Designing a minibinder against a Leptospira helix-turn-helix protein

A tryptophan on a short strand marks this site on a DNA-binding helix-turn-helix protein from Leptospira interrogans, with phenylalanines nearby and lysines around the edge. Our binder is a helical protein of 82 residues. The structures are computed, and every effect on binding is a call from a model of the interface, never a measurement.

Target sequence: MNDTPRVFRVQKDRNFTIVKNNFIDDARLSMKATAILLLALRYPDHWRMSVKTMSKFKSDKESSIASGFKELITFGYAEFRKGKDPVTGRFNSGWYFFEESQKPEVQYEAKPTKYMKIVNQRNFFLKKS

Starting binder sequence: NLLDELDRSFDQEYMDDIDVRLKYADFMAEVEEVEEDEDLSPAAKRRRIRRALERLYRLAAAKKNREAVRAAREALRLLERQ

Predicted structure:
């Protein structure tokens, strides 16, 4: 017996974002951090996304967005780079976002919850198979 | 000029403290916004930059990051001379 579909998709010809599943599947990231990275990837590559900018796009407070940035930095999806525009002399520092983790080896350090124990057990079993 | 001196005060190495790095990014975003606002008087620009820098100083002090405190203090002194 086939399962009832629980997701109803639309046909897309414009106004969509294509991303790799890697960061979506990364269990080290919270839902919040995952959504923040998706938002960064949704906009043009040259836009300057920041905690302040993202807090203006969503109902989240800056402190909540900053917490998500910390996760992205920790797990290799974001970094802040100092810089200066060599032509204008103005500061050109800003946030850089990476669709693929630059730190795949960093482990999740928080205490396991009951859910996380189930997920870790499945991942361990799959590696052995 | 002053912004160049501020930039030199902050080194990538002690920005490895993630909380200090986040607050420095907030400070630099404020500086950039202030520089682009043609409606602000020079005194208002300096006041906003000072306020953002004071927030960075307080965070660095709370984190006991001595290098970031020294850098923020030096930057505050430079701002007062202008």
């Amino acid at each position: 017996m086939n399962d009832t579909p629980r997701v109803f998709r639309v046909q897309k010809d414009r106004n969509f974002t294509i991303v790799k599943n890697n960061f979506i599947d990364d269990a080290r990231l919270s839902m919040k951090a995952t959504a923040i990275l998706l938002l960064a990837l949704r906009y043009p590559d040259h836009w300057r996304m920041s905690v302040k900018t993202m807090s203006k796009f969503k109902s989240d407070k800056e402190s909540s967005i900053a917490s998500g940035f910390k996760e992205l930095i920790t797990f290799g999806y974001a970094e802040f780079r100092k810089g200066k525009d060599p032509v204008t002399g103005r500061f050109n520092s800003g946030w850089y976002f990476f669709e693929e983790s630059q730190k795949p080896e960093v482990q999740y350090e928080a205490k396991p919850t009951k859910y996380m124990k189930i997920v870790n057990q499945r991942n361990f079993f799959l590696k052995k198979s | 000029n002053l912004l160049d001196e501020l930039d030199r005060s902050f080194d990538q190495e002690y920005m490895d403290d993630i909380d200090v790095r986040l607050k420095y990014a907030d400070f630099m975003a404020e500086v950039e916004e202030v520089e682009e606002d043609e409606d602000l008087s020079p005194a208002a620009k300096r006041r906003r930059i000072r306020r953002a820098l004071e927030r960075l100083y307080r965070l660095a002090a709370a984190k006991k990051n001595r290098e970031a405190v020294r850098a923020a203090r030096e930057a505050l002194r430079l701002l007062e001379r202008q």

At the start, the binder's first helix lies against target Phe91, and its second runs across target Phe80 and Trp95. Each variant is built on the baseline, the best design so far.

The binder with Leu3→Ile + Glu32→Gln is predicted to be comparable to the baseline. Ile3, in the first helix, touches target Phe91 as leucine does. Gln32, in the second, gives up the salt bridge to target Arg48 and settles against Phe91, perhaps an even trade. Neither is kept.

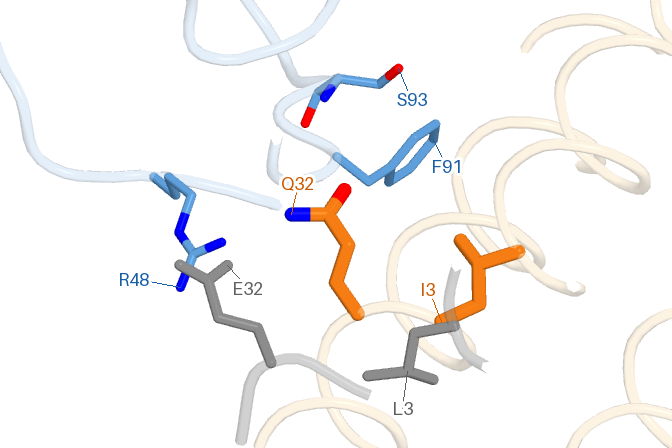
Leu3→Ile + Glu32→Gln near target Arg48, Phe91 and Ser93, with old side chains gray, new ones orange and target residues blue. Here and below, any dashes link polar atoms that lie close in one sampled model; the text counts only contacts that most of the models share.

Against the baseline, the Met28→Ile variant wins on predicted affinity. Methionine in the second helix rests on target Phe91, while isoleucine here also reaches Phe80. A stiffer, branched side chain may suit these rings, even though binder Asp4 loses its salt bridge to target Lys84. Ile28 is carried forward.

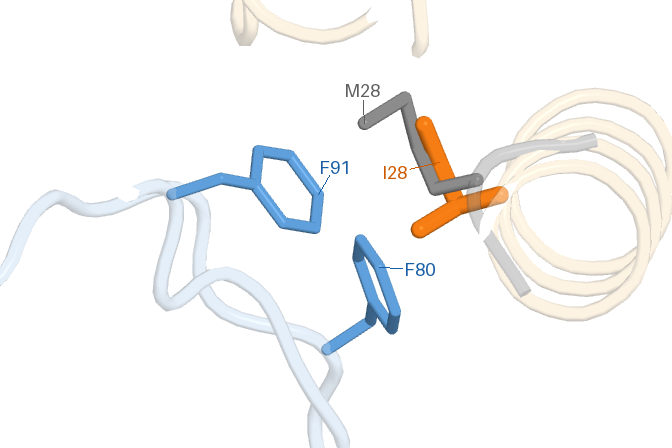
Met28→Ile beside target Phe80 and Phe91.

Modeling suggests that with Arg21→Leu the binder gains affinity. The arginine, also in the second helix, only grazes target Ile73, whereas leucine sits against Phe80. A nonpolar side chain presumably covers that ring better than a long, charged one. Leu21 joins the baseline.

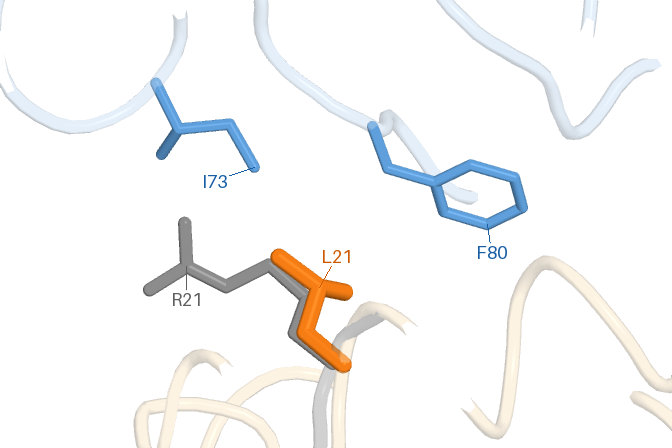
Arg21→Leu with target Ile73 and Phe80.

For Gln12→Leu + Glu32→Ser + Glu33→Ala, the interface is predicted to bind worse. Leu12, in the loop after the first helix, extends its contact from target Lys82 to Phe80 and Met116. But removing the glutamates breaks salt bridges to target Arg48, Lys52 and Lys56, which may outweigh the added packing. The baseline stands.

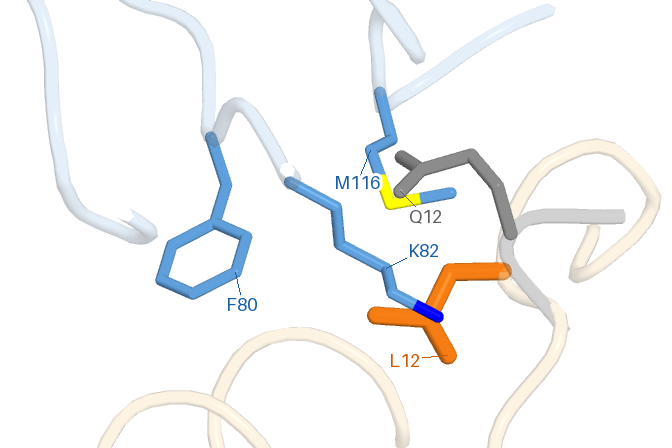
Gln12→Leu near target Phe80, Lys82 and Met116, with the old binder laid onto the new pose.

The binder with Asp4→Asn is expected to match the baseline. Aspartate only brushes the target loop here, while asparagine lies against Phe91 and hydrogen bonds to its backbone. Binder Asp7 loses its hydrogen bond to target Ser93, possibly cancelling the benefit. Asp4 stays.

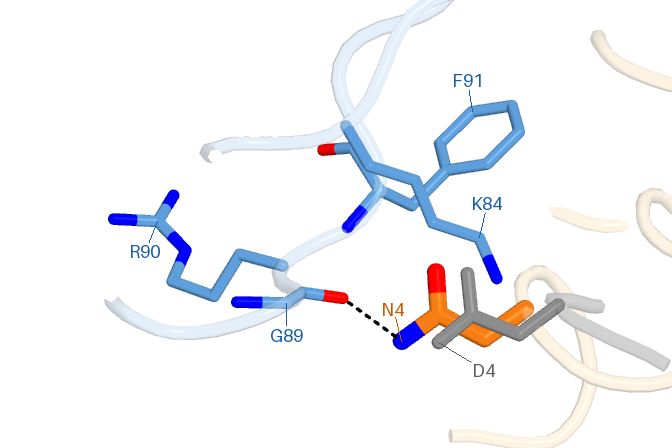
Asp4→Asn beside target Lys84, Gly89, Arg90 and Phe91.

The Tyr24→Trp + Ile28→Glu + Ala29→Phe variant loses on computed affinity. In the second helix, Trp24 nearly loses the tyrosine's contact with target Phe80. Glu28 leaves Phe91 for Phe80 and hydrogen bonds to Ser93, putting a charge against an aromatic surface. Phe29 reaches target Arg48, Ser50 and Trp95, where alanine has little contact. The effects cannot be separated, and all three are dropped.

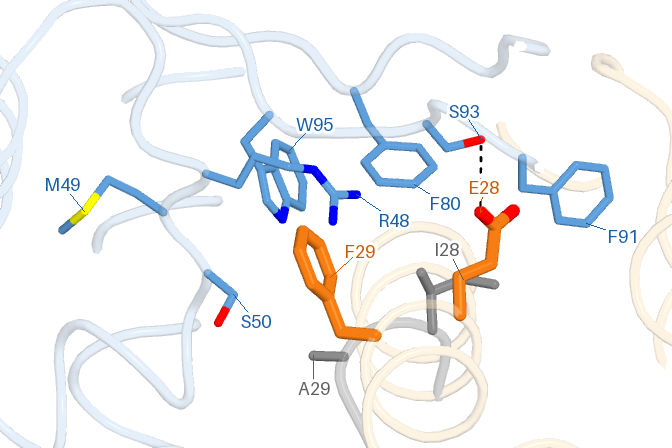
Ala29→Phe and Ile28→Glu among target Arg48, Ser50, Phe80, Phe91, Ser93 and Trp95.

With Asp11→Pro + Ile18→Leu + Ala29→Phe, modeling suggests a gain in affinity. Pro11 in the loop skims target Lys82, as aspartate does, and Leu18 keeps the contacts with target Lys70 and Ile73. The conspicuous change is Phe29, which lies across target Arg48, Ser50, Gly94 and Trp95. Filling that space is a plausible explanation, though it is not isolated. All three go forward.

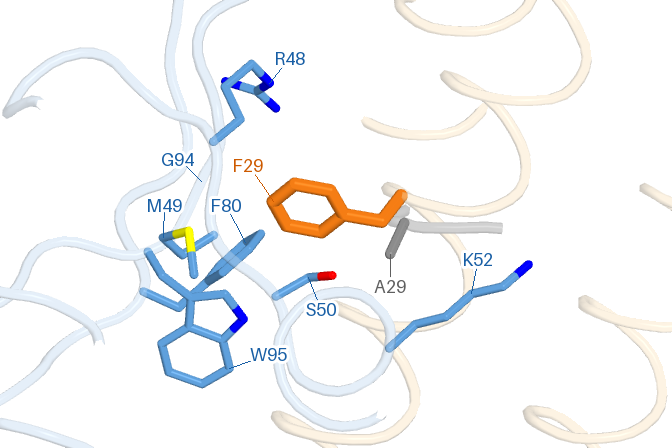
Ala29→Phe near target Arg48, Ser50, Gly94 and Trp95.

For Asp4→Gln + Ala25→His, the modelled interface binds far worse. Gln4 trades the current salt bridge with target Lys84 for Phe91 packing and a hydrogen bond to the Gly89 backbone. His25 keeps alanine's contacts with target Phe80 and Trp95, adding Ser50 and a hydrogen bond to Trp95. Binder Phe29, one turn along, loses target Gly94, so I suspect the polar ring crowds a snug spot. Both are discarded.

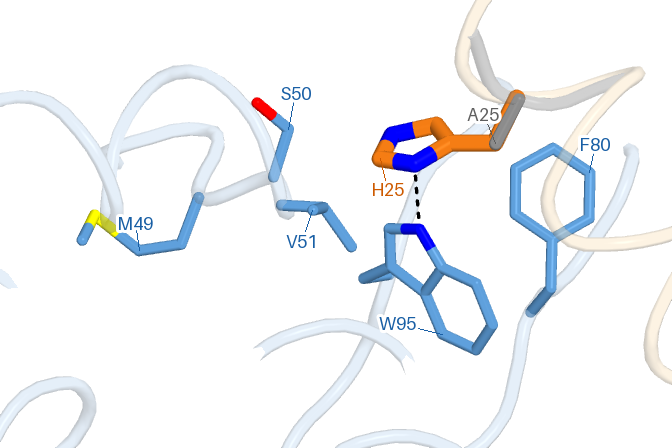
Ala25→His near target Ser50, Phe80 and Trp95, with the old binder laid onto the new pose.

The binder with Ile28→Met + Phe29→Ala is predicted to be weaker than the baseline. Met28 touches both target Phe80 and Phe91, so contact alone does not explain the earlier preference for isoleucine. Ala29 gives up everything the ring covers, including target Trp95. Either reversal could contribute, and neither is kept.

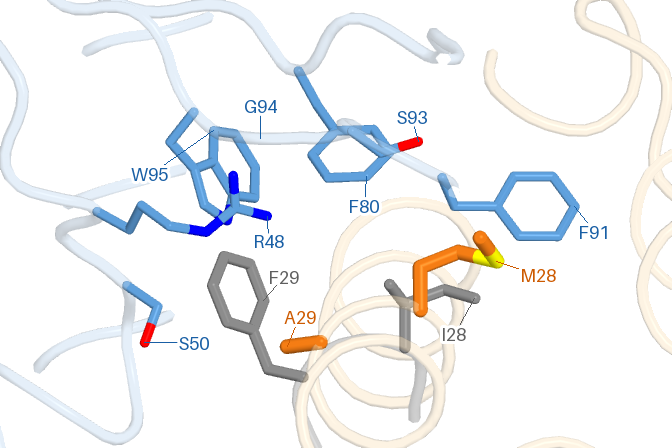
Phe29→Ala + Ile28→Met with target Ser50, Phe80, Phe91, Gly94 and Trp95.

Against the baseline, Glu32→Ile + Glu33→Asp + Arg48→Asp loses heavily on predicted affinity. In the baseline, the glutamates pair with target Arg48 and Lys52, while the binder's own Arg48, in its third helix, sits near the like charge of Lys52. The variant cannot be placed reliably on the target, so its contacts are unknown and the cause is uncertain. We keep the baseline.

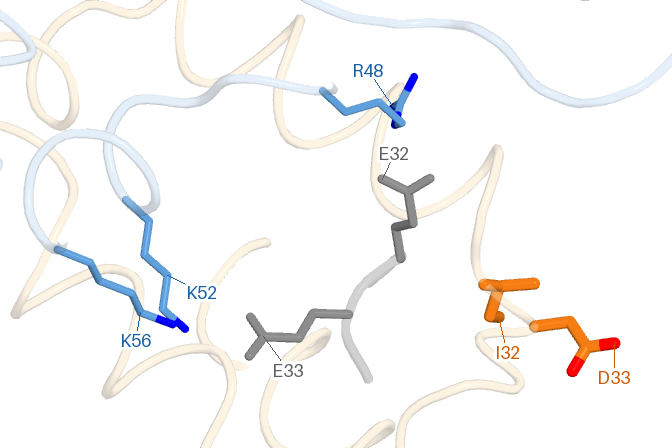
Glu33→Asp and Glu32→Ile near target Arg48, Lys52 and Lys56, with the variant laid onto the earlier design's pose.

Modeling suggests that with Asp4→Asn, now on the newer baseline, the binder retains its affinity. Asparagine gives up the salt bridge to target Lys84 but still leans on it, adds Phe91 packing, and hydrogen bonds to the backbone of Gly89 and Phe91. The exchange looks even, and Asp4 remains.

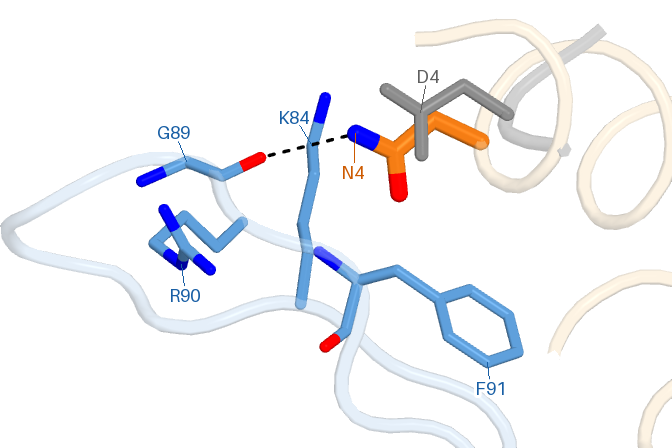
Asp4→Asn against target Lys84, Gly89, Arg90 and Phe91.

For Leu18→Val, the interface is expected to bind worse. Both residues, near the start of the second helix, touch target Lys70 and Ile73, so the contacts do not account for it. Valine is shorter and less suited to helices, and either could matter. Leu18 stays.

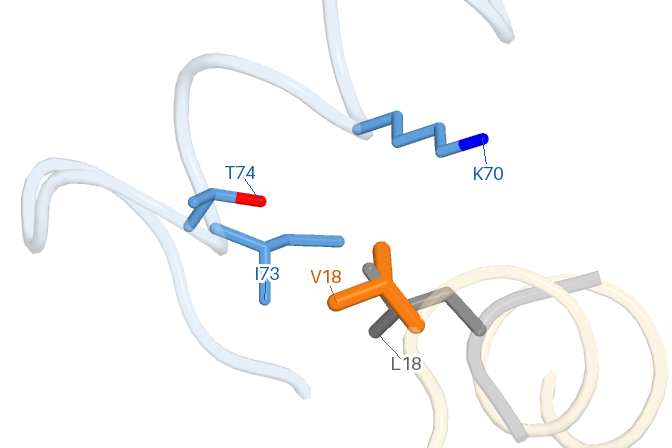
Leu18→Val facing target Lys70, Ile73 and Thr74.

The binder with Met15→Leu + Leu76→Phe is predicted to be stronger than the baseline. Leu15 in the loop just grazes target Lys82, where methionine has no lasting contact, and position 76 in the fourth helix has none before or after. The effect may be indirect: binder Asp7 gains a salt bridge to target Lys82, Leu21 reaches Trp95, and Phe29 shifts from Arg48 to Phe80. Both are adopted.

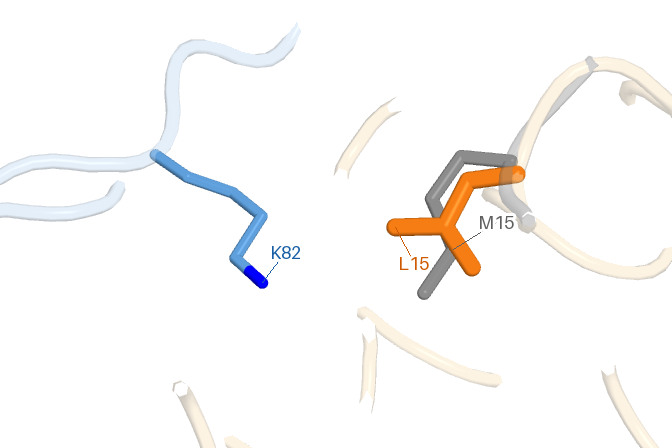
Met15→Leu near target Lys82.

The Tyr24→Phe variant ties on computed affinity. The ring stays on target Phe80 and also touches Lys82, while neighboring contacts reshuffle. The hydroxyl seems dispensable on this baseline, but Tyr24 is retained.

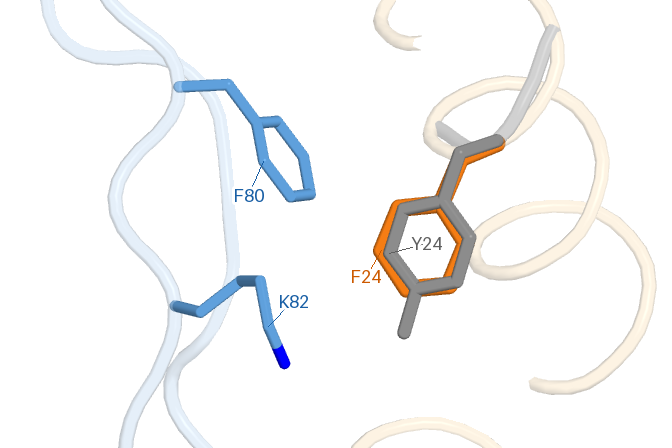
Tyr24→Phe beside target Phe80 and Lys82.

With Phe10→His, modeling suggests a loss of affinity. This loop residue hydrogen bonds to target Lys82 through its backbone either way. However, binder Asp7 loses its salt bridge to Lys82, Leu21 leaves Trp95, and Phe29 leaves Phe80. The more hydrophobic ring may help hold the binder in shape, and Phe10 stays.

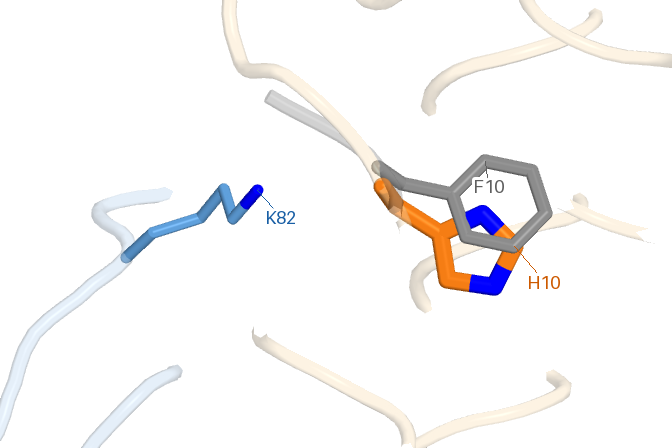
Phe10→His next to target Lys82.

For Leu22→Met + Phe29→Val + Glu30→Asp, the modelled interface binds far worse. Met22 keeps leucine's contacts with target Ala66, Phe69, Lys70 and Trp95, and Asp30 turns a glancing contact with Lys52 into a salt bridge. Val29 holds only target Ser50, losing Phe80, Gly94 and Trp95, which makes it the likeliest cause. None is kept.

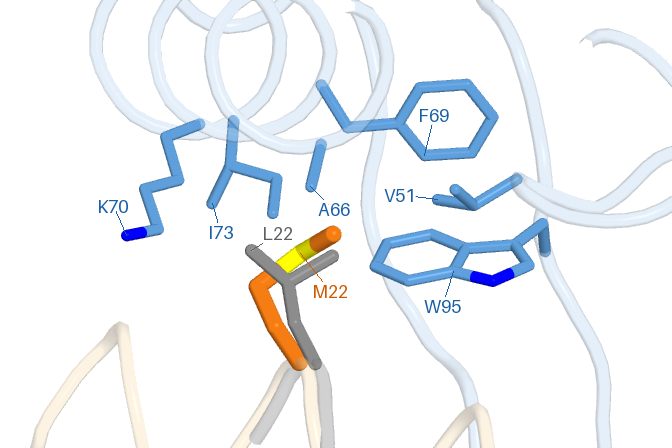
Leu22→Met among target Ala66, Phe69, Lys70 and Trp95.

The binder with Asp4→Asn + Arg8→Asp is predicted to be stronger than the baseline. Asn4 again swaps its salt bridge for hydrogen bonds to the target backbone at Gly89 and Phe91. One turn along, Asp8 replaces a positive charge near target Lys84 with a salt bridge to it. Since Asn4 alone ties on earlier baselines, the charge reversal probably matters, perhaps by taking over the pairing with Lys84. Both are carried forward.

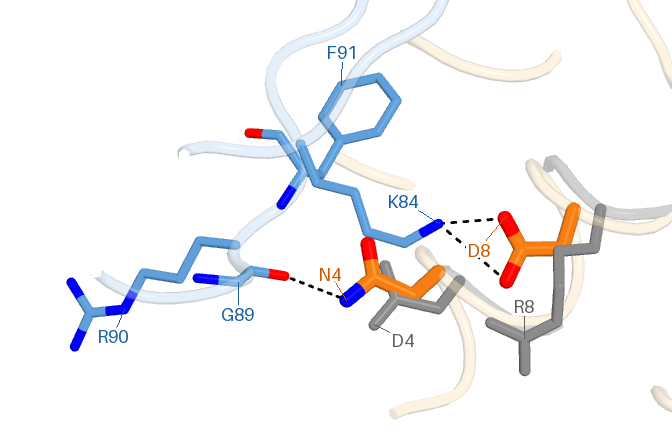
Asp4→Asn + Arg8→Asp with target Lys84, Gly89, Arg90 and Phe91.

Against the baseline, Leu21→Lys + Phe29→Leu loses heavily on predicted affinity. Lys21 abandons target Phe80 and Trp95, and Leu29 keeps only Phe80 of the ring's broad footprint. The binder shifts, and Asn4 loses its hold on the target loop. Both substitutions remove hydrophobic cover, probably unseating the second helix, and both are dropped.

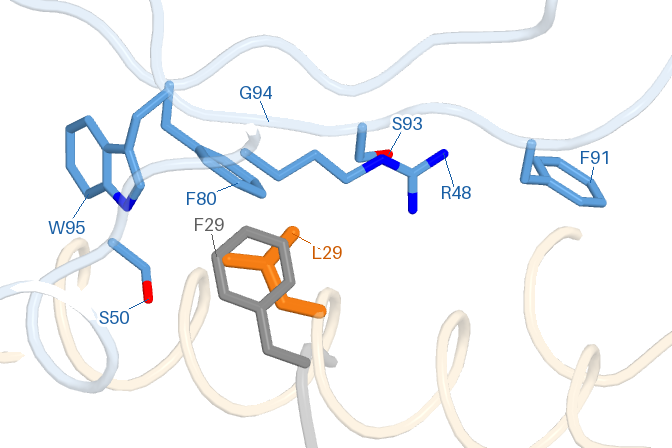
Phe29→Leu near target Ser50, Phe80, Phe91, Gly94 and Trp95.

The best design therefore carries Asp4→Asn + Arg8→Asp + Asp11→Pro + Met15→Leu + Ile18→Leu + Arg21→Leu + Met28→Ile + Ala29→Phe + Leu76→Phe. It is predicted to bind far better than the start, with a confidently modelled interface.

Final binder sequence: NLLNELDDSFPQEYLDDLDVLLKYADFIFEVEEVEEDEDLSPAAKRRRIRRALERLYRLAAAKKNREAVRAAREAFRLLERQ

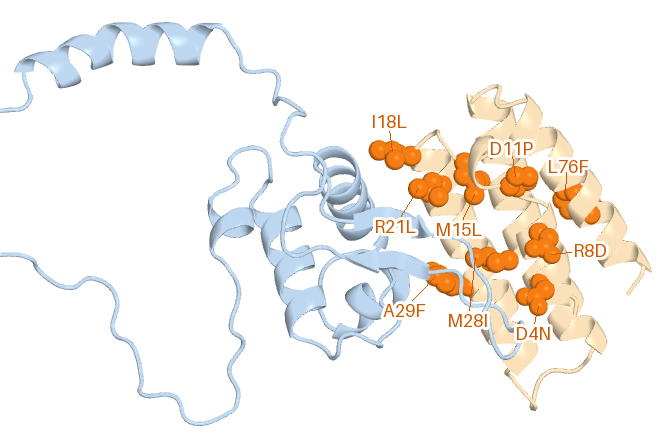
The whole final complex, with the target pale blue, the binder pale orange and side chains that differ from the start as orange spheres.

The predictions favor a hydrophobic helix face over target Phe80, Phe91 and Trp95. On the binder, that means leucine at 21, isoleucine at 28 and phenylalanine at 29, with tyrosine or phenylalanine at 24 and probably a small residue at 25. Leu18 and Leu22 extend this face onto the target helix bearing Lys70, and phenylalanine is preferred to histidine at loop position 10.

Around that core, the predictions favor acidic partners for the target's positive charges: Asp7 for Lys82, Asp8 for Lys84, Asp19 for Lys70, Glu32 for Arg48 and Glu33 for Lys52, with Asn4 reading the loop backbone. They argue against valine at 18 and positive charge at 21. Largely on the evidence of combined substitutions, they also discourage positive charge at 8, charge at 28, bulk at 25, a smaller residue at 29, and replacing both glutamates at 32 and 33.